The target is a bacterial protein containing a TaqI-like C-terminal specificity domain, and the sequence used may represent just one domain. Its binding site combines helical surfaces with neighbouring loops.

Target sequence: MIRRRGIRVQYICGLLNSKLLDFYFKIVTTTFNSGYFAANKQYVEKLPIRTINFSDPADVARHDRMVALVQSMLTLHKQSAAARLPDEKERITRQIQTTDRQIDKLVYQLYNLTPAEIAIVEGSS

Starting binder, a nanobody of 115 residues: QVQLVESGGALVQPGGSLRLSCAASGFTSIPISMRWYRQAPGKEREWVAGMLIPFGLISYEDSVKGRFTISRDDARNTVYLQMNSLKPEDTAVYYCNVYDGRNYWGQGTQVTVSS

A model of the two together, with the target as the first chain:
């Protein structure tokens, strides 16, 4: 039986815009003189995308949570671009930062990272 | 059926070495992580070393850095923990953990470091 739902593009976008995947890209690009556009077809096709078990309601909830966070981020960026008042722009900027942190936390949960692994990814240790 | 079998635990003197093995079978997908934990009598289980497989990320708890080395045989889906310069504080039951979207645990292997 073929599953009725596949992974949403917003889920993949959330992963690709996370600190964890940024860390991965930094690793794979160091051998191509950093700063060069080294995300060539080979590396993109081997992206370590965490698949979703659509038969597991908890896993579906994680996927749907990511989709919702990415949709919120898109809306916030549209609101930021339209904002005219400095206080409004600042409030929206803080909401973007919060949502970005929520995306990163969910990515760490999706890959079951330990605090030590998170510290390495974030470079704060 | 998923099975994790640890082996290699023994009684050794301080300064000695052991190599632990964790043979994983029954997985239908590539694991996301393979890790070693340990539990000393009367203490909580604690993380020791881990490998985040898709990213090639290896990490260690501070007290074992430089003494322990985690490695993996990709073909056999087996993870190892090479333990050198063993100390009495390393005495514990060592557990293998594998995560593939769900957590799996082995039954443990006893390591005792005593003169």
């Amino acid at each position: 039986m073929i599953r009725r739902r596949g992974i949403r593009v917003q889920y993949i976008c959330g992963l690709l815009n996370s600190k964890l995947l940024d860390f991965y890209f930094k690793i794979v690009t160091t051998t191509f003189n950093s700063g060069y556009f080294a995300a060539n077809k080979q590396y993109v096709e081997k992206l370590p995308i965490r698949t979703i078990n659509f038969s597991d309601p908890a896993d579906v909830a994680r996927h749907d949570r990511m989709v919702a966070l990415v949709q919120s981020m898109l809306t916030l960026h549209k609101q930021s671009a339209a904002a005219r008042l400095p206080d409004e722009k600042e409030r929206i900027t803080r909401q973007i930062q919060t949502t970005d942190r929520q995306i990163d936390k969910l990515v760490y949960q999706l890959y079951n990272l330990t605090p030590a692994e998170i510290a390495i990814v974030e470079g704060s240790s | 059926q998923v099975q994790l079998v640890e082996s290699g635990g023994a009684l050794v003197q301080p300064g000695g070495s052991l190599r632990l093995s964790c043979a994983a079978s029954g997985f239908t997908s590539i694991p996301i992580s393979m890790r070693w934990y340990r539990q000393a009598p009367g203490k909580e289980r604690e993380w020791v070393a881990g490998m985040l497989i898709p990213f090639g990320l290896i990490s260690y708890e501070d007290s074992v850095k430089g003494r322990f080395t985690i490695s993996r045989d990709d073909a056999r889906n087996t993870v190892y923990l090479q333990m050198n310069s063993l100390k009495p504080e390393d005495t514990a039951v060592y557990y293998c953990n594998v995560y593939d979207g769900r957590n799996y645990w082995g039954q443990g292997t006893q390591v005792t470091v005593s003169s």

Numbering runs sequentially along each chain rather than following an antibody scheme. The target's helices contribute residues including Leu20, Phe23, Tyr24, Tyr111, Glu117 and Ile120, while its loops supply Pro48, Arg50 and Asn112 to Thr114. All structures and binding outcomes described here are computational predictions, and none comes from an experiment.

## Variant 1: Ile58Asn

Ile58Asn gives predicted binding about equivalent to that of the starting design, which remains the running best. Isoleucine at this CDR2 position has no lasting contact with the target, and asparagine only grazes target Ile120, so little changes at the interface.

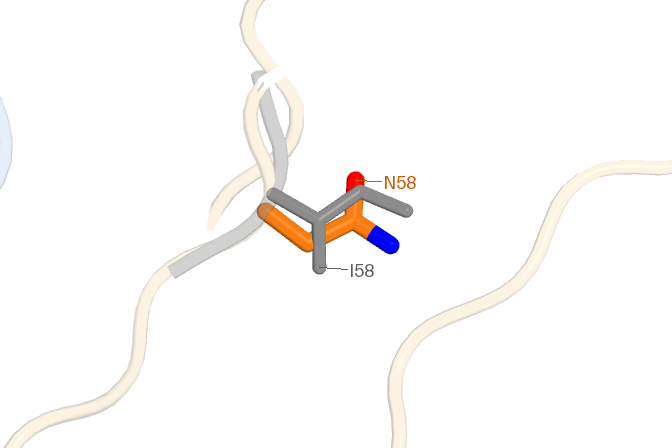
Ile58Asn is shown with the old side chain gray and the new one orange; target residues, blue in other close-ups, are too distant to appear. Only one of the repeated predictions is pictured each time, with dashes for its possible hydrogen bonds; the text follows the consensus of the predictions, so the two can differ.

## Variant 2: Arg35Leu

Following Arg35Leu, the complex is predicted to be far less stable. This CDR1 arginine hydrogen-bonds to the target's Asn112 backbone, rests against Thr114 and forms a salt bridge with Glu117. Leucine can supply neither polar interaction, and the variant cannot be placed reliably on the target.

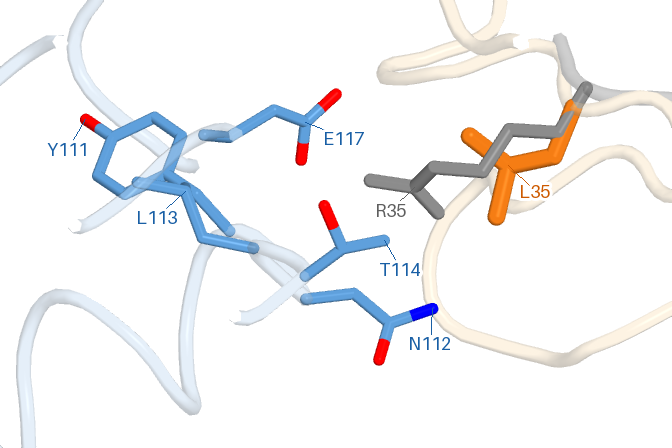
Arg35Leu is laid onto the earlier pose beside target Asn112, Thr114 and Glu117.

## Variant 3: Tyr99His

For this binder, Tyr99His is predicted to hinder binding. The CDR3 tyrosine lies against target Asn112 and hydrogen-bonds to target Arg50. Histidine keeps the packing but loses the bond, perhaps because it has a shorter reach.

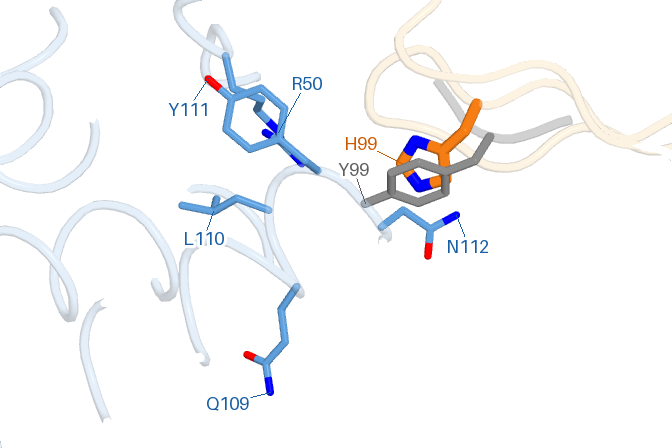
Tyr99His is shown with target Arg50 and Gln109 to Asn112.

## Variant 4: Phe55Asn

Phe55Asn leaves the binder's predicted hold about as it was. In CDR2, phenylalanine sits among target Leu20, Leu21, Tyr24, Pro48 and Tyr111, whereas asparagine meets Tyr24 and Ile27. New hydrogen bonds, from the binder's Ile53 backbone to target Tyr24 and from binder Tyr99 to the target's Leu110 backbone, may offset the lost hydrophobic packing. The substitution is not adopted.

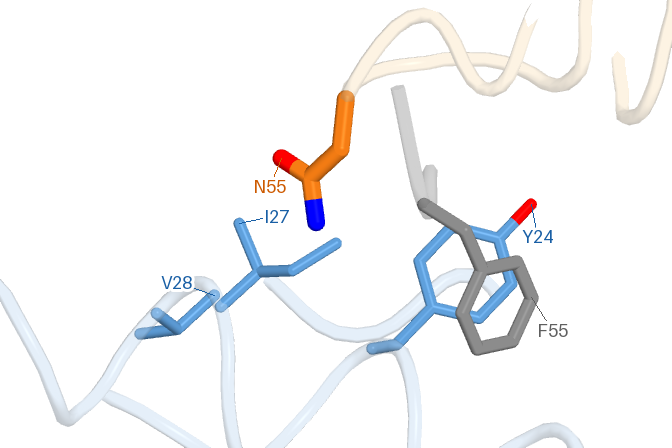
Phe55Asn is shown near target Tyr24, Ile27 and Val28, with the old binder laid onto the new pose.

## Variant 5: Gly101Ile

Predicted binding after Gly101Ile is stronger. Glycine in CDR3 only brushes target Arg50, but isoleucine packs against both Arg50 and Thr51, plausibly using the nonpolar portions of these polar residues. Elsewhere, binder Tyr99 gains a hydrogen bond to the target's Leu110 backbone, while binder Ile32 loses its contact with Arg50. This variant becomes the running best.

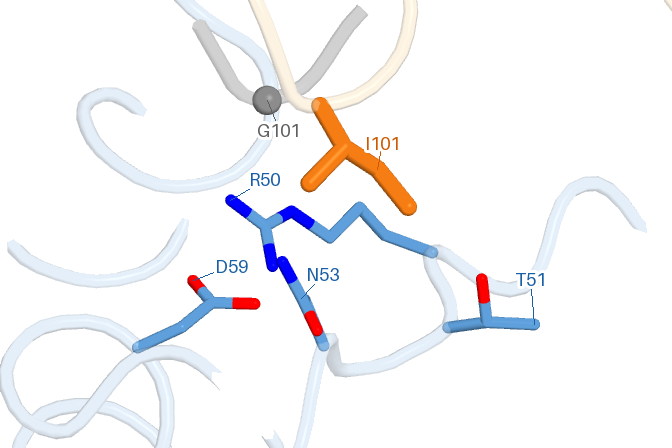
Gly101Ile is shown with target Arg50, Thr51, Asn53 and Asp59.

## Variant 6: Tyr99Thr

Compared with the running best, Tyr99Thr gives far weaker predicted binding. Tyrosine hydrogen-bonds to target Arg50 and the Leu110 backbone while lying against Tyr111 and Asn112. Threonine, apparently too short to span these partners, retains only a glancing contact with Asn112. The binder shifts, and its Leu52 comes against target Glu117.

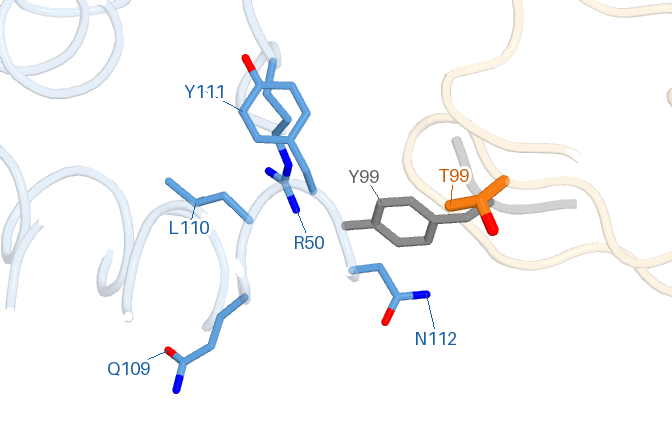
Tyr99Thr is shown with target Arg50, Leu110, Tyr111 and Asn112.

## Variant 7: Arg102Thr

Following Arg102Thr, the modelled complex is about equally stable. This CDR3 arginine scarcely reaches target Asn53, so there seems little to lose when threonine makes no lasting contact. Binder Phe55 picks up packing against target Phe23, but the running best is unchanged.

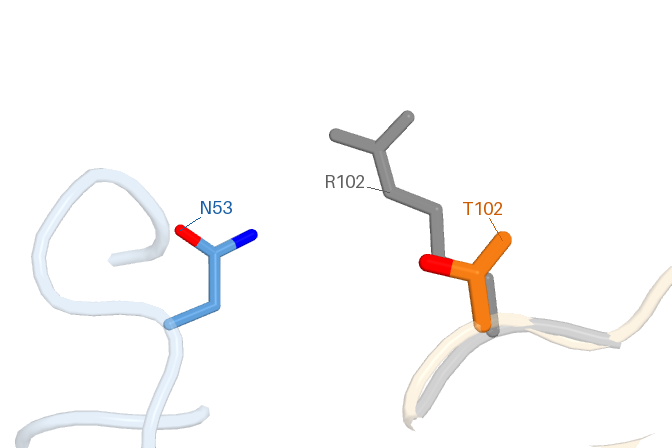
Arg102Thr is shown beside target Asn53.

## Variant 8: Phe55Trp

For this binder, Phe55Trp is predicted to help binding. Tryptophan keeps the contacts with target Leu20, Tyr24, Pro48 and Tyr111, gives up Leu21, and adds Phe23 and Ile27. It also hydrogen-bonds to the Leu20 backbone. The indole probably suits this patch by combining a broad nonpolar face with an NH donor. Trp55 joins Ile101 in the running best.

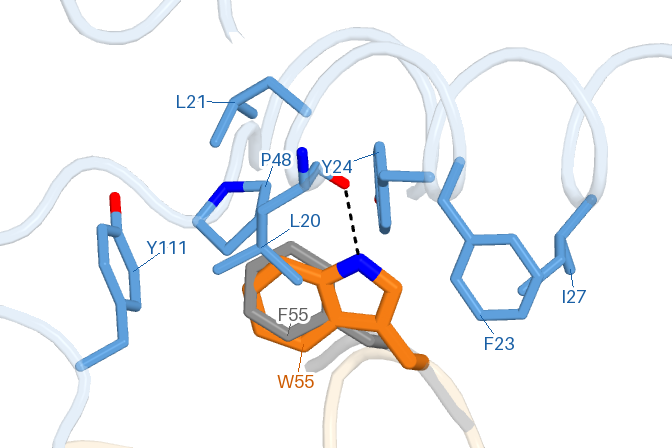
Phe55Trp is shown among target Leu20, Phe23, Tyr24, Ile27, Pro48 and Tyr111.

## Variant 9: Leu52Gly

Leu52Gly leaves the predicted hold on the target far looser. This CDR2 leucine rests on target Leu113, a contact glycine loses. Binder Trp55 also loses its hydrogen bond and its packing against target Phe23 and Ile27, although binder Leu57 gains target Val121. Leucine may therefore both contact the target and brace its own loop.

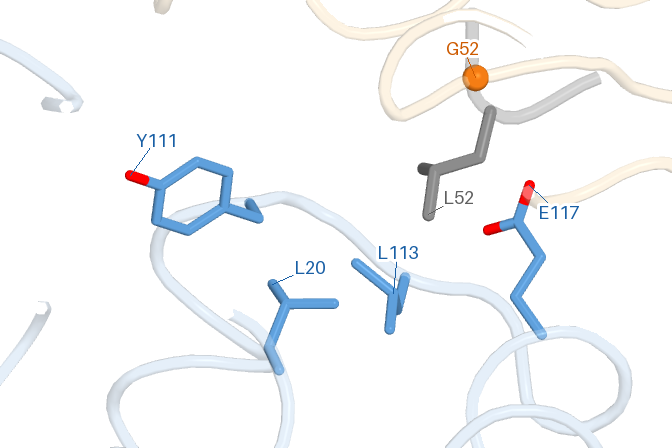
Leu52Gly is shown with target Leu20, Tyr111, Leu113 and Glu117.

## Variant 10: Leu57Ile

Computed binding after Leu57Ile is about the same. Leucine in CDR2 contacts target Phe23, Glu117 and Ile120, and its isomer keeps the hydrophobic partners, which appears sufficient. Packing against Glu117 is lost, as is the contact between binder Trp47 and target Ala116. Leu57 is retained.

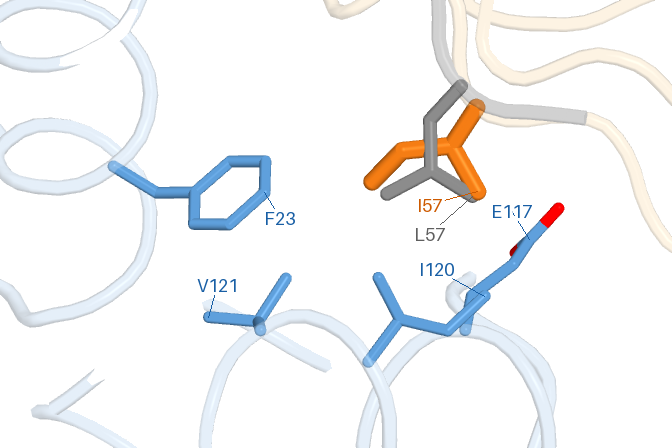
Leu57Ile is shown with target Phe23, Glu117, Ile120 and Val121.

## Variant 11: Arg35Ile

Against the running best, Arg35Ile is predicted to bind far more weakly. No dependable binding orientation emerges. A branched hydrocarbon cannot reproduce arginine's bonds to the target's Asn112 backbone and Glu117, which probably explains the loss.

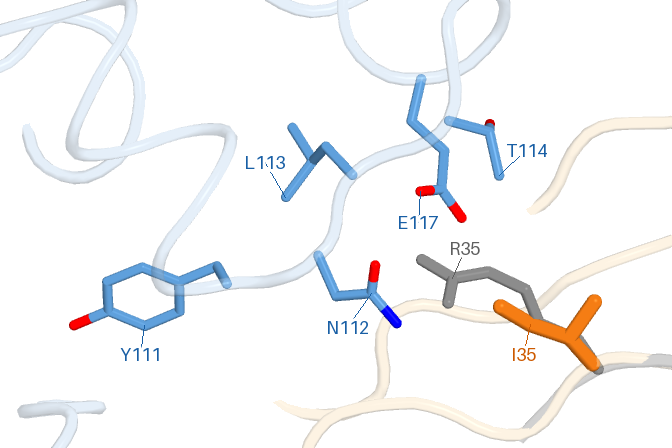
Arg35Ile is laid onto the earlier pose near target Asn112, Thr114 and Glu117.

## Variant 12: Arg35Thr

Following Arg35Thr, the complex is expected to be far less stable, and the binder's placement is again uncertain. Threonine can donate a hydrogen bond, but it is uncharged and probably too short to reach arginine's partners on the target.

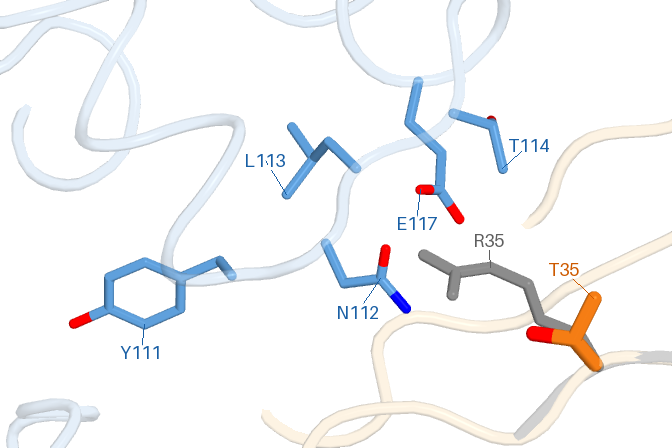
Arg35Thr is laid onto the earlier pose beside target Tyr111 to Thr114 and Glu117.

## Variant 13: Arg35Lys

For this binder, Arg35Lys is predicted to be roughly neutral. Lysine preserves the hydrogen bond to the target's Asn112 backbone and the packing against Thr114, while binder Tyr99 gains packing against target Leu110. The salt bridge to Glu117 disappears, suggesting that a long, positively charged donor matters more than that particular pairing. Arg35 stays.

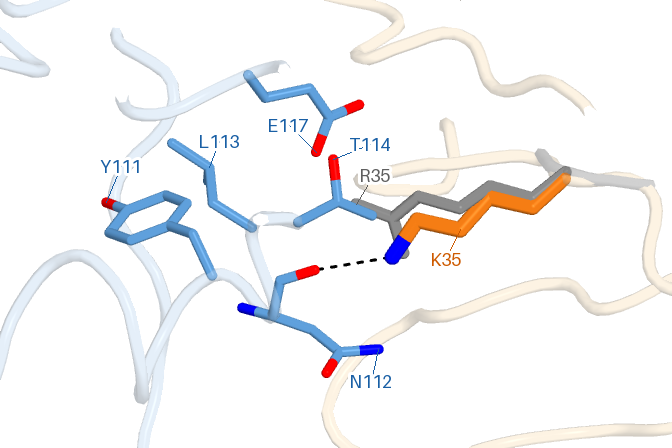
Arg35Lys is shown with target Asn112, Thr114 and Glu117.

## Variant 14: Ile101Leu

Ile101Leu leaves the modelled hold much as it was. Leucine still lies against target Arg50 but no longer against Thr51, so Arg50 may be the more useful partner. The running best keeps isoleucine.

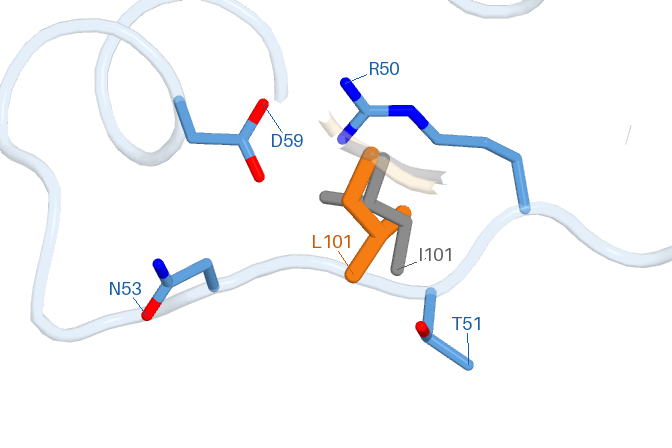
Ile101Leu is shown with target Arg50, Thr51, Asn53 and Asp59.

## Variant 15: Ile58Met

Predicted binding after Ile58Met is essentially the same. Where isoleucine makes no persistent contact, methionine just skims target Ile120, as asparagine does. The position appears peripheral, and the substitution is not carried forward.

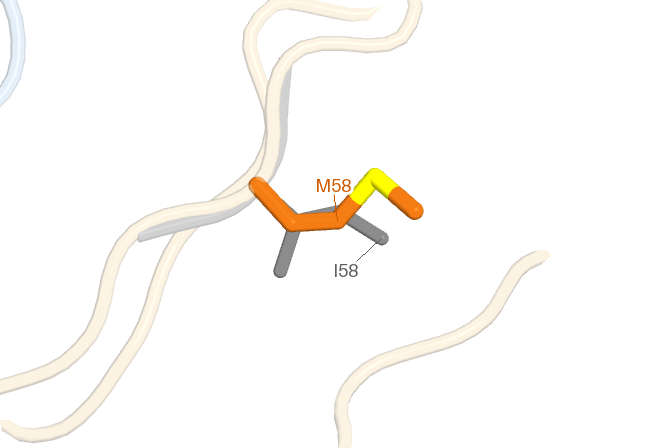
Ile58Met is shown with no target residue close enough to draw.

## Variant 16: Pro54Phe

Pro54Phe is about equivalent to the running best in predicted binding. Proline in CDR2 contacts target Pro48, and phenylalanine adds Tyr24 and Tyr43. Binder Ile30 and Ile53 also reach target Tyr43, and binder Leu52 meets target Glu117. The contacts do not explain why this wider interface brings no gain. Pro54 remains.

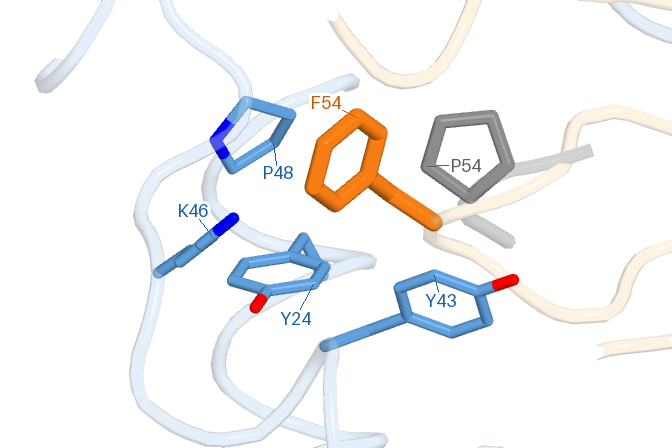
Pro54Phe is shown with target Tyr24, Tyr43, Lys46 and Pro48.

## Variant 17: Leu57Asn

Following Leu57Asn, the predicted complex is far less stable. Asparagine keeps contact with target Ile120 but loses Phe23 and Glu117. New packing of binder Leu52 against target Glu117, and of binder Tyr99 against target Leu110, does not compensate. Since isoleucine gives up Glu117 without penalty, the likelier cause is lost Phe23 packing and a polar amide in hydrophobic surroundings.

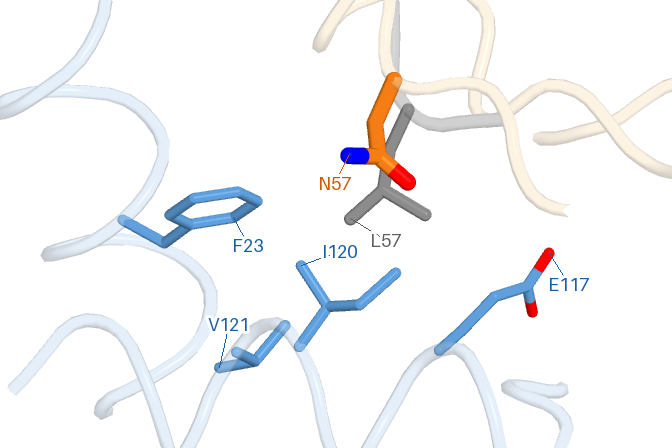
Leu57Asn is shown with target Phe23, Glu117, Ile120 and Val121.

## Variant 18: Asn103Leu

For this binder, Asn103Leu has little effect on computed binding. The CDR3 asparagine hydrogen-bonds to target Asn112, which leucine merely brushes. A new bond from binder Arg35 to Asn112, with packing of binder Tyr99 against target Leu110, may make up the difference. Asn103 is kept.

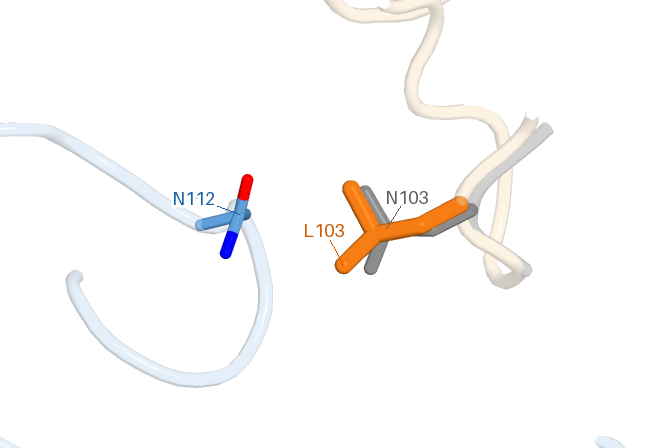
Asn103Leu is shown beside target Asn112.

## Variant 19: Arg35Ser

Arg35Ser leaves the binder's predicted hold far looser. Serine sustains none of arginine's contacts with target Asn112, Thr114 and Glu117. As with threonine, a hydroxyl group seems unable to substitute for length and charge.

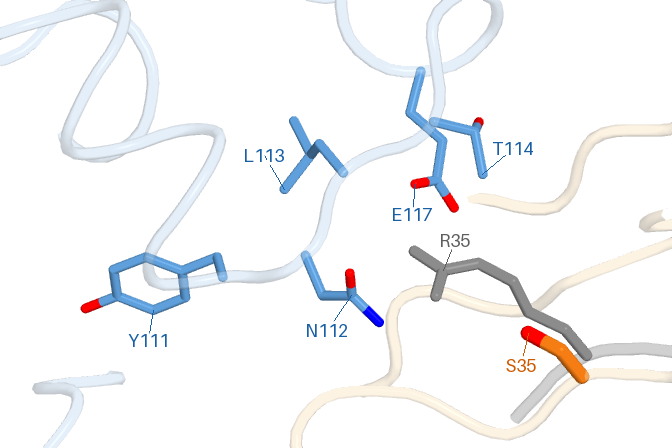
Arg35Ser is shown with target Tyr111 to Thr114 and Glu117.

## The resulting design

The best design overall carries Phe55Trp/Gly101Ile. It is predicted to bind far more strongly than the starting nanobody, and its interface is modelled with confidence.

Final sequence: QVQLVESGGALVQPGGSLRLSCAASGFTSIPISMRWYRQAPGKEREWVAGMLIPWGLISYEDSVKGRFTISRDDARNTVYLQMNSLKPEDTAVYYCNVYDIRNYWGQGTQVTVSS

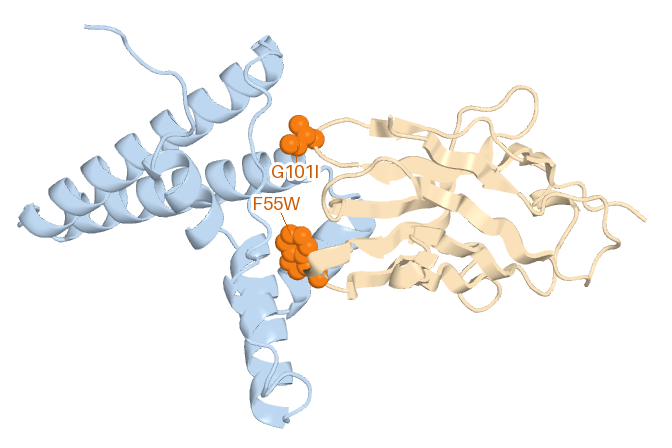
The final complex has the target in pale blue and the binder in pale orange, with the Phe55Trp/Gly101Ile side chains as orange spheres.

Against this target, the predictions favor hydrophobic packing from CDR2 combined with hydrogen bonds to the target's backbone. Binder position 55 does best with tryptophan, which covers the patch around target Leu20 and Tyr24, although asparagine there matches the original phenylalanine. Position 52 favors leucine, and positions 57 and 101 accept either leucine or isoleucine. Position 35 calls for a long, positive side chain, arginine or lysine, that reaches the target's Asn112 backbone. Position 99 favors tyrosine, which links target Arg50 and the Leu110 backbone.

The substitutions tried at binder positions 54, 58, 102 and 103 make little predicted difference. The predictions argue against short or nonpolar residues at 35, smaller replacements for tyrosine at 99, glycine at 52 and a polar amide at 57.